Client: Which surface of the target does this nanobody cover? The target is a bacterial ArsR-family transcriptional regulator, shown here perhaps as a single domain.
Target sequence: MGDQAIDTFRSCIPLFHALGDPARQDIILLLAETERLTVNEIADQSRLSRPAISHHLKILKDQGLVVTEQQGTKRFYSLTLEDSVSMLKKLISLVEETCM
Starting nanobody: QVQLVESGGGLVQAGGSLRLSCAASGFTSFAYEYYWYRQAPGKEREWVAAINRLGSSTRYADSVKGRFTISRDNAKNTVYLQMNSLKPEDTAVYYCNVERRLPTIKDKSYWGQGTQVTVSA

Modelled complex:
Amino acid sequence: MGDQAIDTFRSCIPLFHALGDPARQDIILLLAETERLTVNEIADQSRLSRPAISHHLKILKDQGLVVTEQQGTKRFYSLTLEDSVSMLKKLISLVEETCM
Amino acid sequence: QVQLVESGGGLVQAGGSLRLSCAASGFTSFAYEYYWYRQAPGKEREWVAAINRLGSSTRYADSVKGRFTISRDNAKNTVYLQMNSLKPEDTAVYYCNVERRLPTIKDKSYWGQGTQVTVSA
Repeated sequence: MGDQAIDTFRSCIPLFHALGDPARQDIILLLAETERLTVNEIADQSRLSRPAISHHLKILKDQGLVVTEQQGTKRFYSLTLEDSVSMLKKLISLVEETCM
Repeated sequence: QVQLVESGGGLVQAGGSLRLSCAASGFTSFAYEYYWYRQAPGKEREWVAAINRLGSSTRYADSVKGRFTISRDNAKNTVYLQMNSLKPEDTAVYYCNVERRLPTIKDKSYWGQGTQVTVSA
């Protein structure tokens, strides 16, 4: 039980890192307002540079918080939160069972 | 997309009450502050009330203090304005407003279409 709890908690560390940055939080909010956006469309609304936005989007994509779709020359980003929400629910359940 | 829709306006006699609602969609309402404004014919739009993100702080224009109450239900993404002891000078179109002020995103103001409140003598 302890090893399963520690393993589950540690598997969430990259998700916490991805969600703990104000810029990435703001990008998520933009994508929640608009179904999909390109890097340029996000950067146009942001106080951050385009390379900084691109860097943040890579972090979100690597953690499975966004997906991409290529349409012609444009790459669109969209939220995909289902797996991350499931992982957080699993962590919460495990904490409730073993630590409370 | 972000949408704000006001409802609950109408015709009421002086001394009466109305409750306005502002239903929000296209964003997470607990992340934003809400405002009510009003505009009477021939006058500039004026601020009426504000409520912070958590609902823990409310502010009112002097002209409505003690008569109007702003509240929010974040589960329903809805903000309310309870208007009591209405006076003819409260007659106006009432607007819901949200200000997007995020650390790394440019500021943006979102407005509803308004709801008419008419208070007869």

Consultant: It covers a patch built from two helical stretches and the loop after the second. Residues are numbered sequentially along each chain. From the target's helices come Pro22, Ala23, Asp26, Leu29, Leu30, Ala32, Glu33, Asp44 and Gln45; from its loop, Ser46, Arg47 and Leu48. So greasy spots lie among acidic ones, with a basic residue at the edge. The nanobody's CDR3 does most of the work. Its Thr104 touches the target's Ala23 and Leu48, and its Lys106 reaches Asp44 and Gln45. Near the target's Glu33 sit the nanobody's Arg100, in a salt bridge, and Phe27 and Tyr32 from CDR1.

Everything here is computed, structures and rankings alike: the comparisons come from a model's scoring of the interface, and no binding has been measured. "The baseline" means the best design so far.

Client: Start in CDR3, then. What does the candidate with Thr104Gln and Lys106Leu do?

Consultant: It scores far below the baseline. Thr104 hydrogen-bonds to the target's Asp26 through its side chain, while Lys106 uses its side chain to bond to the backbone of Asp44. The model gives no dependable structure for the new pair, so their contacts can't be read. Leucine has no polar group to replace the lysine's bond, which may contribute, but the two swaps aren't separated.

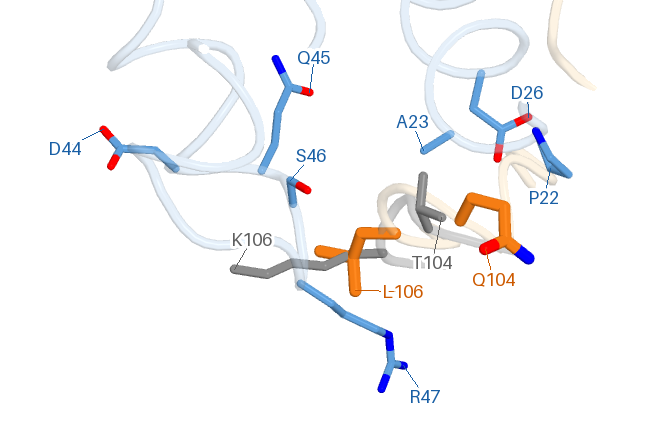
Thr104Gln and Lys106Leu beside the target's Asp26, Asp44, Gln45 and Arg47, with the old side chains gray, the new ones orange and the target blue. These views use one predicted model apiece and draw its polar contacts as dashes; the discussion ignores those that don't recur across predictions.

Client: And Leu102Val with Thr104Ile, also in CDR3?

Consultant: Predicted affinity decreases, though less drastically. Leu102 touches the target's Asp26 and Leu29, and its backbone bonds to Arg47; Val102 keeps only Asp26, perhaps because it is smaller. Ile104 adds contact with Pro22 and Asp26 but gives up the threonine's side-chain bond to Asp26 and a backbone bond to Ser46. The result belongs to the pair.

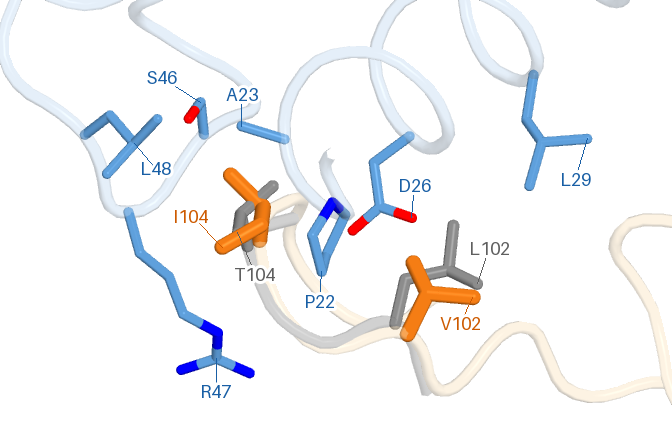
Leu102Val and Thr104Ile near the target's Pro22, Ala23, Asp26, Leu29 and Leu48.

Client: Next, Ser29Pro in CDR1 together with Thr104Phe. How does that candidate fare?

Consultant: It is superior by the score and becomes the new baseline. Position 29 has no steady contact before or after. Phe104 keeps threonine's backbone bonds to the target's Asp26, Ser46 and Arg47 and its contact with Ala23 and Leu48. It loses the side-chain bond to Asp26 but now also lies against Pro22 and Asp26. A large aromatic ring probably suits this mostly nonpolar spot, though Ser29Pro's share is unknown. Elsewhere, Thr28 now touches Glu33 and Phe30 touches Leu29.

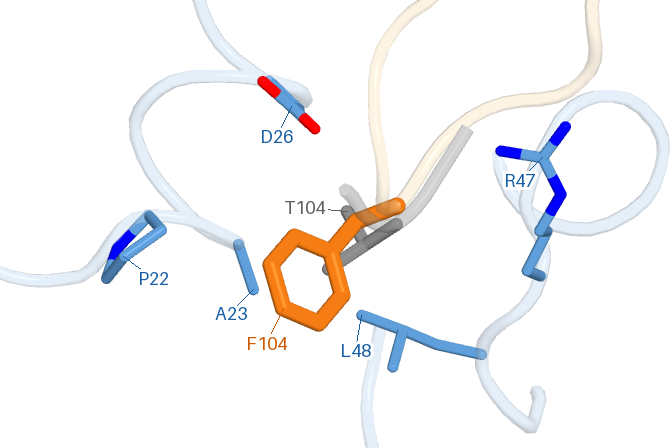
Thr104Phe near the target's Pro22, Ala23, Asp26 and Leu48.

Client: With those two carried forward, what about Thr28Asn in CDR1 plus Lys106Pro in CDR3?

Consultant: That is expected to reduce affinity severely. In the baseline, Thr28 pairs backbone to backbone with the target's Glu33, and Lys106 does the same with Gln45 while its side chain bonds to Asp44's backbone. The candidate's structure is too uncertain to show what replaces these. Proline can't supply lysine's charged, hydrogen-bonding side chain, a likely handicap, but this pair alone can't assign blame.

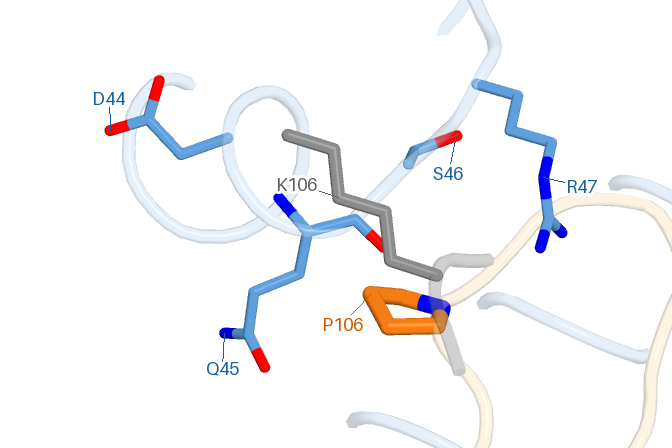
Lys106Pro beside the target's Asp44, Gln45, Ser46 and Arg47.

Client: Then take Arg100Gly and Phe104Val, both in CDR3.

Consultant: This one falls far below the baseline. Arg100 forms a salt bridge with the target's Glu33, and Phe104 covers Pro22, Ala23, Asp26 and Leu48. No trustworthy new contacts emerge from the model. Glycine has no charge to answer Glu33, and valine is smaller than phenylalanine; either loss could matter, and the pair doesn't tell them apart.

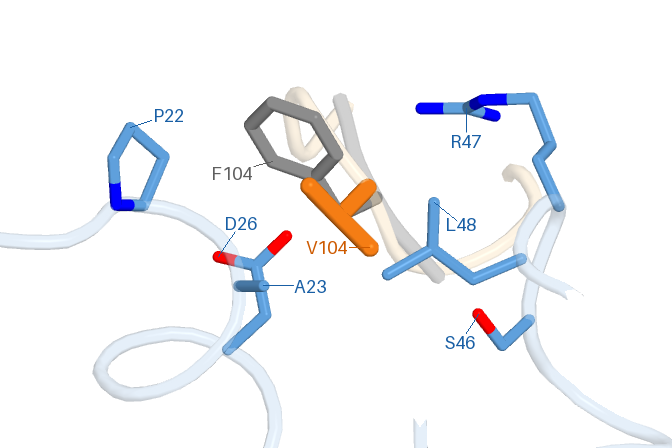
Phe104Val near the target's Pro22, Ala23, Asp26 and Leu48.

Client: What if Lys106Pro is made by itself?

Consultant: Predicted affinity still drops steeply, and here the swap stands alone, so the penalty is its own. Lysine's bond to the backbone of the target's Asp44 and its contacts with Gln45 and Ser46 are what is at stake. The modelled pose is again unreliable, so the likeliest reading, loss of the polar side chain, remains an inference.

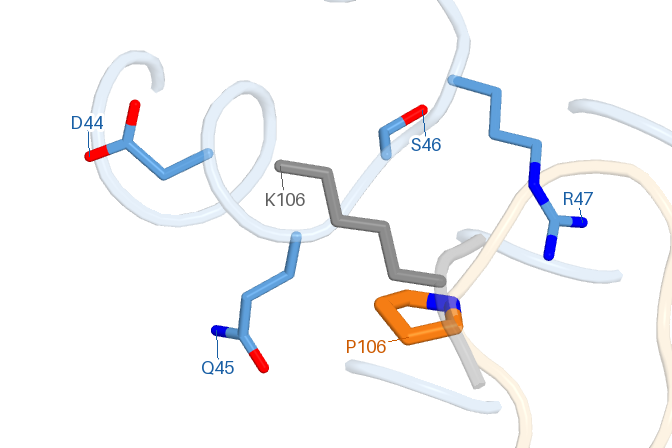
Lys106Pro on its own, facing the target's Asp44, Gln45, Ser46 and Arg47.

Client: Does the picture change if Lys106Pro is combined with Phe104Thr, which restores the original residue at 104?

Consultant: No, the candidate is inferior by a wide margin. This time the contacts can be read. Thr104 recovers its side-chain bond to the target's Asp26 but loses Pro22. Pro106 touches only Ser46 and Arg47, with nothing left to Asp44 or Gln45. That fits the idea that lysine's polar reach matters here. In CDR1, Thr28 and Phe30 also lose their contacts with Glu33 and Leu29.

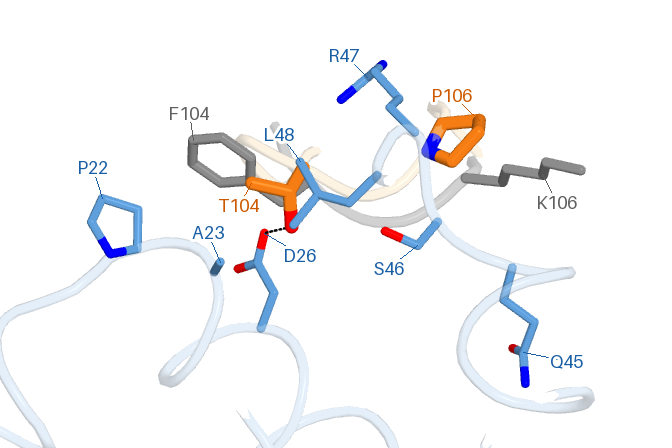
Phe104Thr and Lys106Pro near the target's Pro22, Asp26, Gln45, Ser46 and Arg47.

Client: Turn to Pro103Gly, a single swap in CDR3.

Consultant: It scores far below the baseline, and the contacts don't say why. Pro103's backbone bonds to the target's Arg47; Gly103 keeps that bond and even adds one to Asp26. The cost must lie in something this contact list doesn't capture.

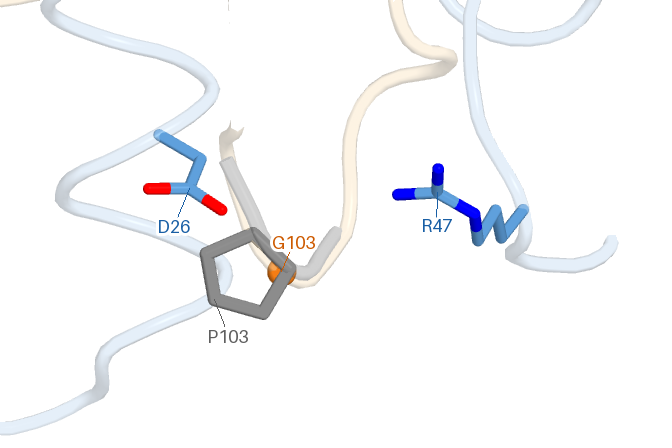
Pro103Gly beside the target's Asp26 and Arg47.

Client: Could a polar residue serve at 104? Consider Phe104Asn alone.

Consultant: Predicted affinity decreases, plainly but not drastically. Asn104 keeps every backbone bond of the phenylalanine and adds a side-chain bond to the target's Asp26. It still meets Ala23, Asp26 and Leu48, yet loses Pro22. The extra polar bond apparently doesn't repay the lost aromatic bulk.

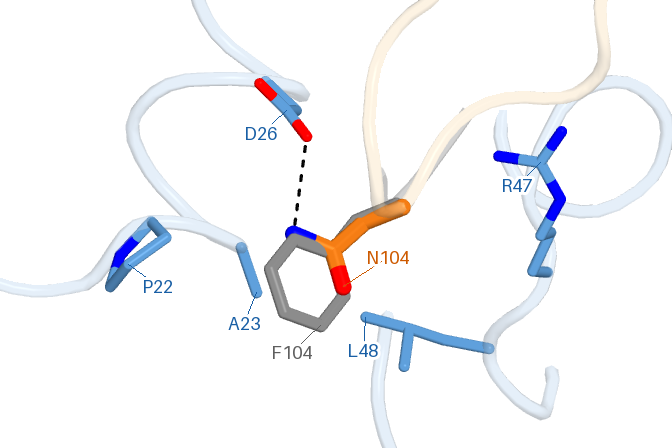
Phe104Asn near the target's Pro22, Ala23, Asp26 and Leu48.

Client: Now Phe30Ile in CDR1, paired with Lys106Pro.

Consultant: Another large fall by the score. Phe30 touches the target's Leu29, and Lys106 holds Asp44 and Gln45 as before. The new arrangement isn't modelled reliably. Since Lys106Pro is heavily penalized by itself, this candidate says little about Phe30Ile.

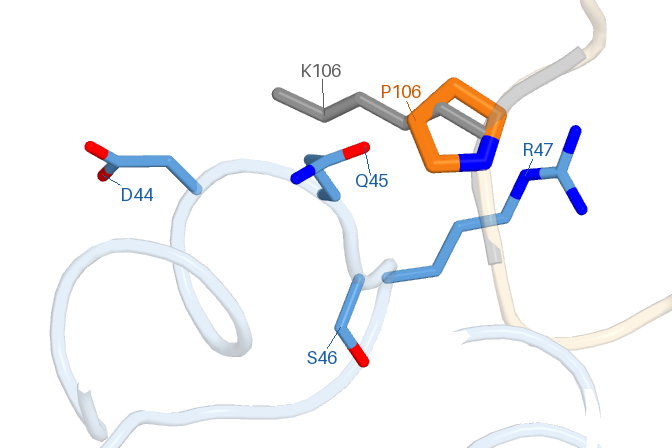
Lys106Pro, from the candidate that also carries Phe30Ile, beside the target's Asp44, Gln45, Ser46 and Arg47.

Client: What of Ile105Lys, again a lone CDR3 swap?

Consultant: It is expected to reduce affinity greatly. Ile105 rests against the target's Asp26 and Leu30, with a backbone bond to Arg47. The variant has no dependable pose, but a charged side chain is probably a poor match for greasy Leu30.

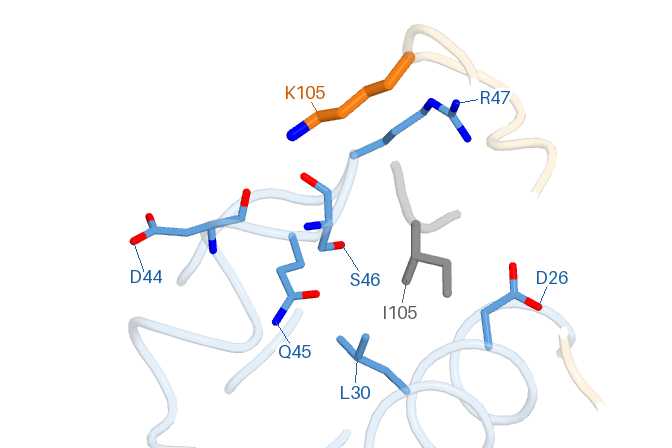
Ile105Lys, laid onto the earlier design's pose, near the target's Asp26, Leu30 and Arg47.

Client: And Phe27Trp in CDR1 with Arg100Leu in CDR3?

Consultant: The candidate is much inferior by the score. Phe27 contacts the target's Glu33, whereas Trp27 lies against Leu29 and Ala32 instead. Leu100 makes no steady contact, so arginine's salt bridge to Glu33 is gone. The nanobody's Lys108 forms a replacement salt bridge there, and Tyr110 bonds to Glu33 too, while Thr28 and Tyr32 lose their packing against it. Losing the charge at 100 may hurt, but the swaps are tested only together.

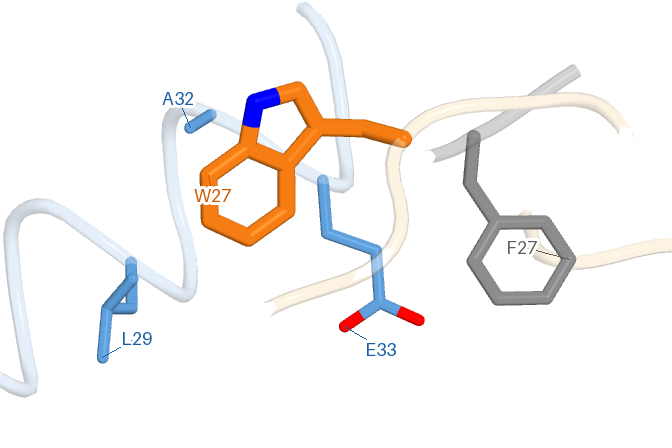
Phe27Trp near the target's Leu29, Ala32 and Glu33, with the old binder laid onto the new pose.

Client: Thr28Asn appeared earlier beside Lys106Pro. What happens when it is tried alone?

Consultant: Predicted affinity increases, and Asn28 joins the baseline. Its listed contacts match threonine's: a backbone-to-backbone hydrogen bond with the target's Glu33, plus side-chain contact with the same residue. The contacts therefore don't explain the gain.

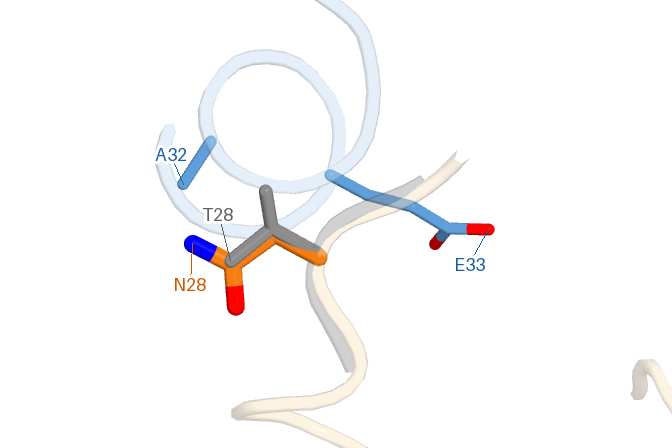
Thr28Asn beside the target's Ala32 and Glu33.

Client: On that updated baseline, consider Phe104Val without any change at 100.

Consultant: It scores below the baseline, by a moderate step. Val104 still meets the target's Ala23, Asp26 and Leu48 but loses Pro22 and the backbone bond to Ser46. Pro103 and Ile105 pick up small contacts with Asp26 and Gln45, without making up the difference. Valine is probably too small to fill phenylalanine's place.

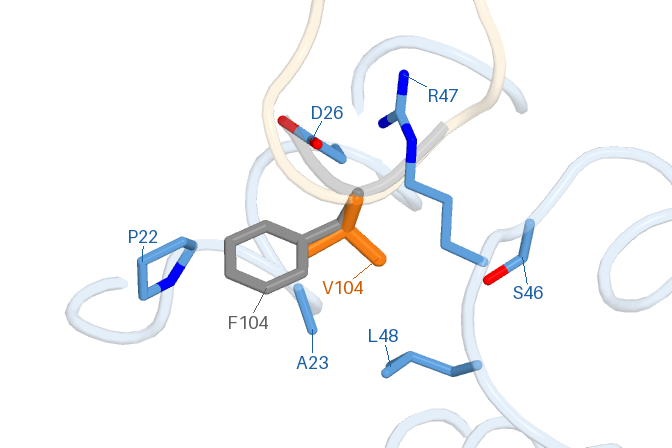
Phe104Val alone, near the target's Pro22, Ala23, Asp26, Ser46 and Leu48.

Client: How about Phe104Leu with Lys106Arg, which keeps a positive charge at 106?

Consultant: Predicted affinity is far lower. Phe104's broad contact and Lys106's bonds to the target's Asp44 and Gln45 are both put at risk, and no reliable pose shows what survives. Leucine is nonpolar but not aromatic, which may count against it. Whether arginine alone would be tolerated stays open.

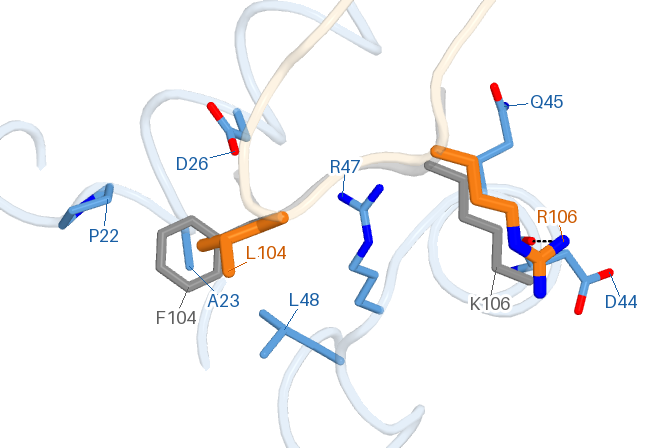
Phe104Leu and Lys106Arg near the target's Pro22, Asp26, Asp44, Gln45 and Leu48.

Client: Then Phe27Leu in CDR1 and Lys106Asn in CDR3.

Consultant: This pair is inferior by the score, though not severely. Asn106 preserves the side-chain bond to the backbone of the target's Asp44 and the backbone pairing with Gln45, losing only Ser46. Leu27 has just a marginal contact with Glu33, where Phe27 sat firmly. Phe30 and Leu102 also let go of Leu29. The smaller side chains may explain the thinner contact, but neither swap can be singled out.

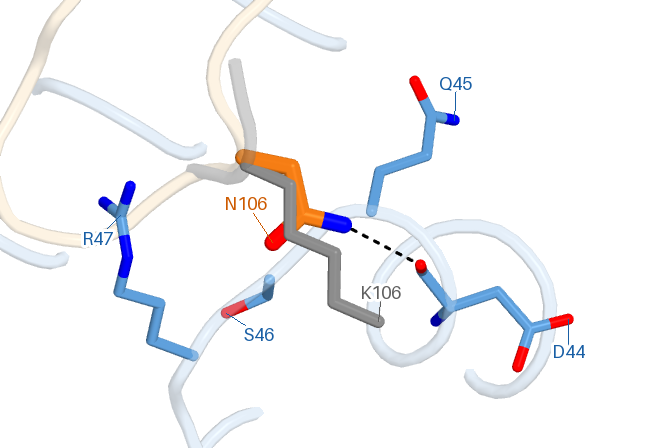
Lys106Asn beside the target's Asp44, Gln45, Ser46 and Arg47.

Client: Next is Phe30Ile with Ile105Leu, one swap in each of CDR1 and CDR3.

Consultant: It is superior by the score, so both swaps enter the baseline. Ile30 gives up phenylalanine's contact with the target's Leu29. Leu105 keeps isoleucine's contacts with Asp26, Leu30 and Ser46 and its backbone bond to Arg47. Arg100 gains a hydrogen bond to Gln45, which may help; which swap brings the improvement is unresolved.

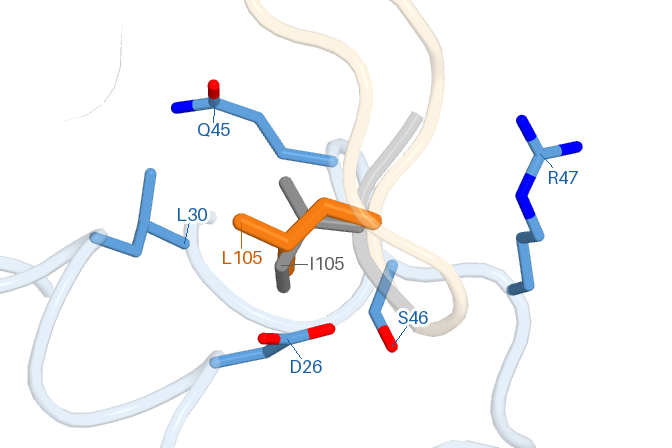
Ile105Leu near the target's Asp26, Leu30, Gln45, Ser46 and Arg47.

Client: Against that baseline, what do Phe27Val and Arg100Asn do?

Consultant: Together they are expected to cut affinity heavily. Asn100 has no steady contact, so arginine's salt bridge to the target's Glu33 and bond to Gln45 disappear. The nanobody's Lys108 takes up both partners, yet the score stays low. Val27 only grazes Glu33, and Ala31 and Leu102 lose Leu29. Asparagine's lack of charge is a plausible factor, not an isolated one.

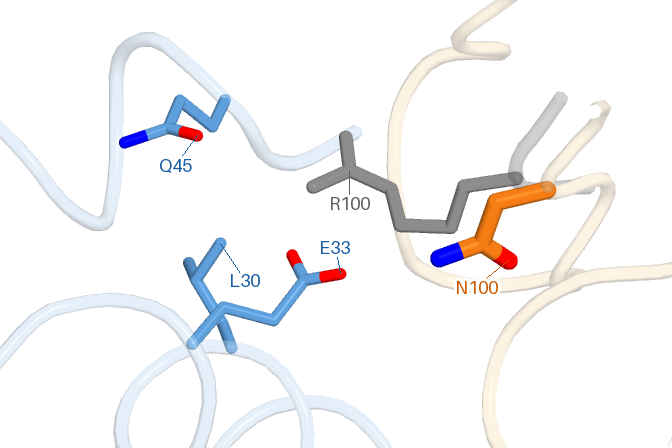
Arg100Asn near the target's Leu30, Glu33 and Gln45.

Client: Which design is best overall, and what does this target want from a binder?

Consultant: The best is the baseline that last candidate was compared with. It carries Thr28Asn, Ser29Pro, Phe30Ile, Thr104Phe and Ile105Leu, and its predicted affinity is far above the start's.
Best design: QVQLVESGGGLVQAGGSLRLSCAASGFNPIAYEYYWYRQAPGKEREWVAAINRLGSSTRYADSVKGRFTISRDNAKNTVYLQMNSLKPEDTAVYYCNVERRLPFLKDKSYWGQGTQVTVSA

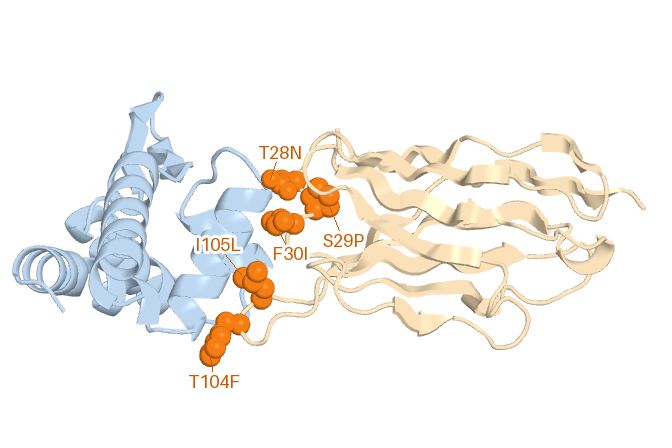
The whole final complex, with the target pale blue, the binder pale orange and the side chains that differ from the start as orange spheres.

As for what the predictions favor, CDR3 carries most of the interface. At 104, they favor a large aromatic side chain against the target's Pro22, Ala23 and Leu48. Valine and asparagine each score lower alone, and no other residue tried there does better, although phenylalanine's own gain arrived with Ser29Pro. At 105, they favor a nonpolar side chain facing Leu30, either isoleucine or leucine; lysine is heavily penalized.

At 106, lysine is the safest choice, bonding to Asp44's backbone and lying along Gln45 and Ser46. Proline is to be avoided; leucine, arginine and asparagine also score lower, but only in pairs. Proline at 103 is worth keeping, even though the contacts don't show why glycine costs so much.

Around the target's acidic Glu33, the predictions favor arginine at 100 and phenylalanine at 27. Every candidate replacing either scores lower, always with a second swap, so the individual costs are uncertain. Lys108 stepping in toward Glu33 never restores the score. Asparagine at 28 is favored over threonine on its own evidence, while isoleucine at 30 is supported only alongside Leu105. Asp107, in a salt bridge with the target's Arg47, and Tyr32, bonded to Glu33, were never varied; their contacts make them sensible to keep, but their importance is untested.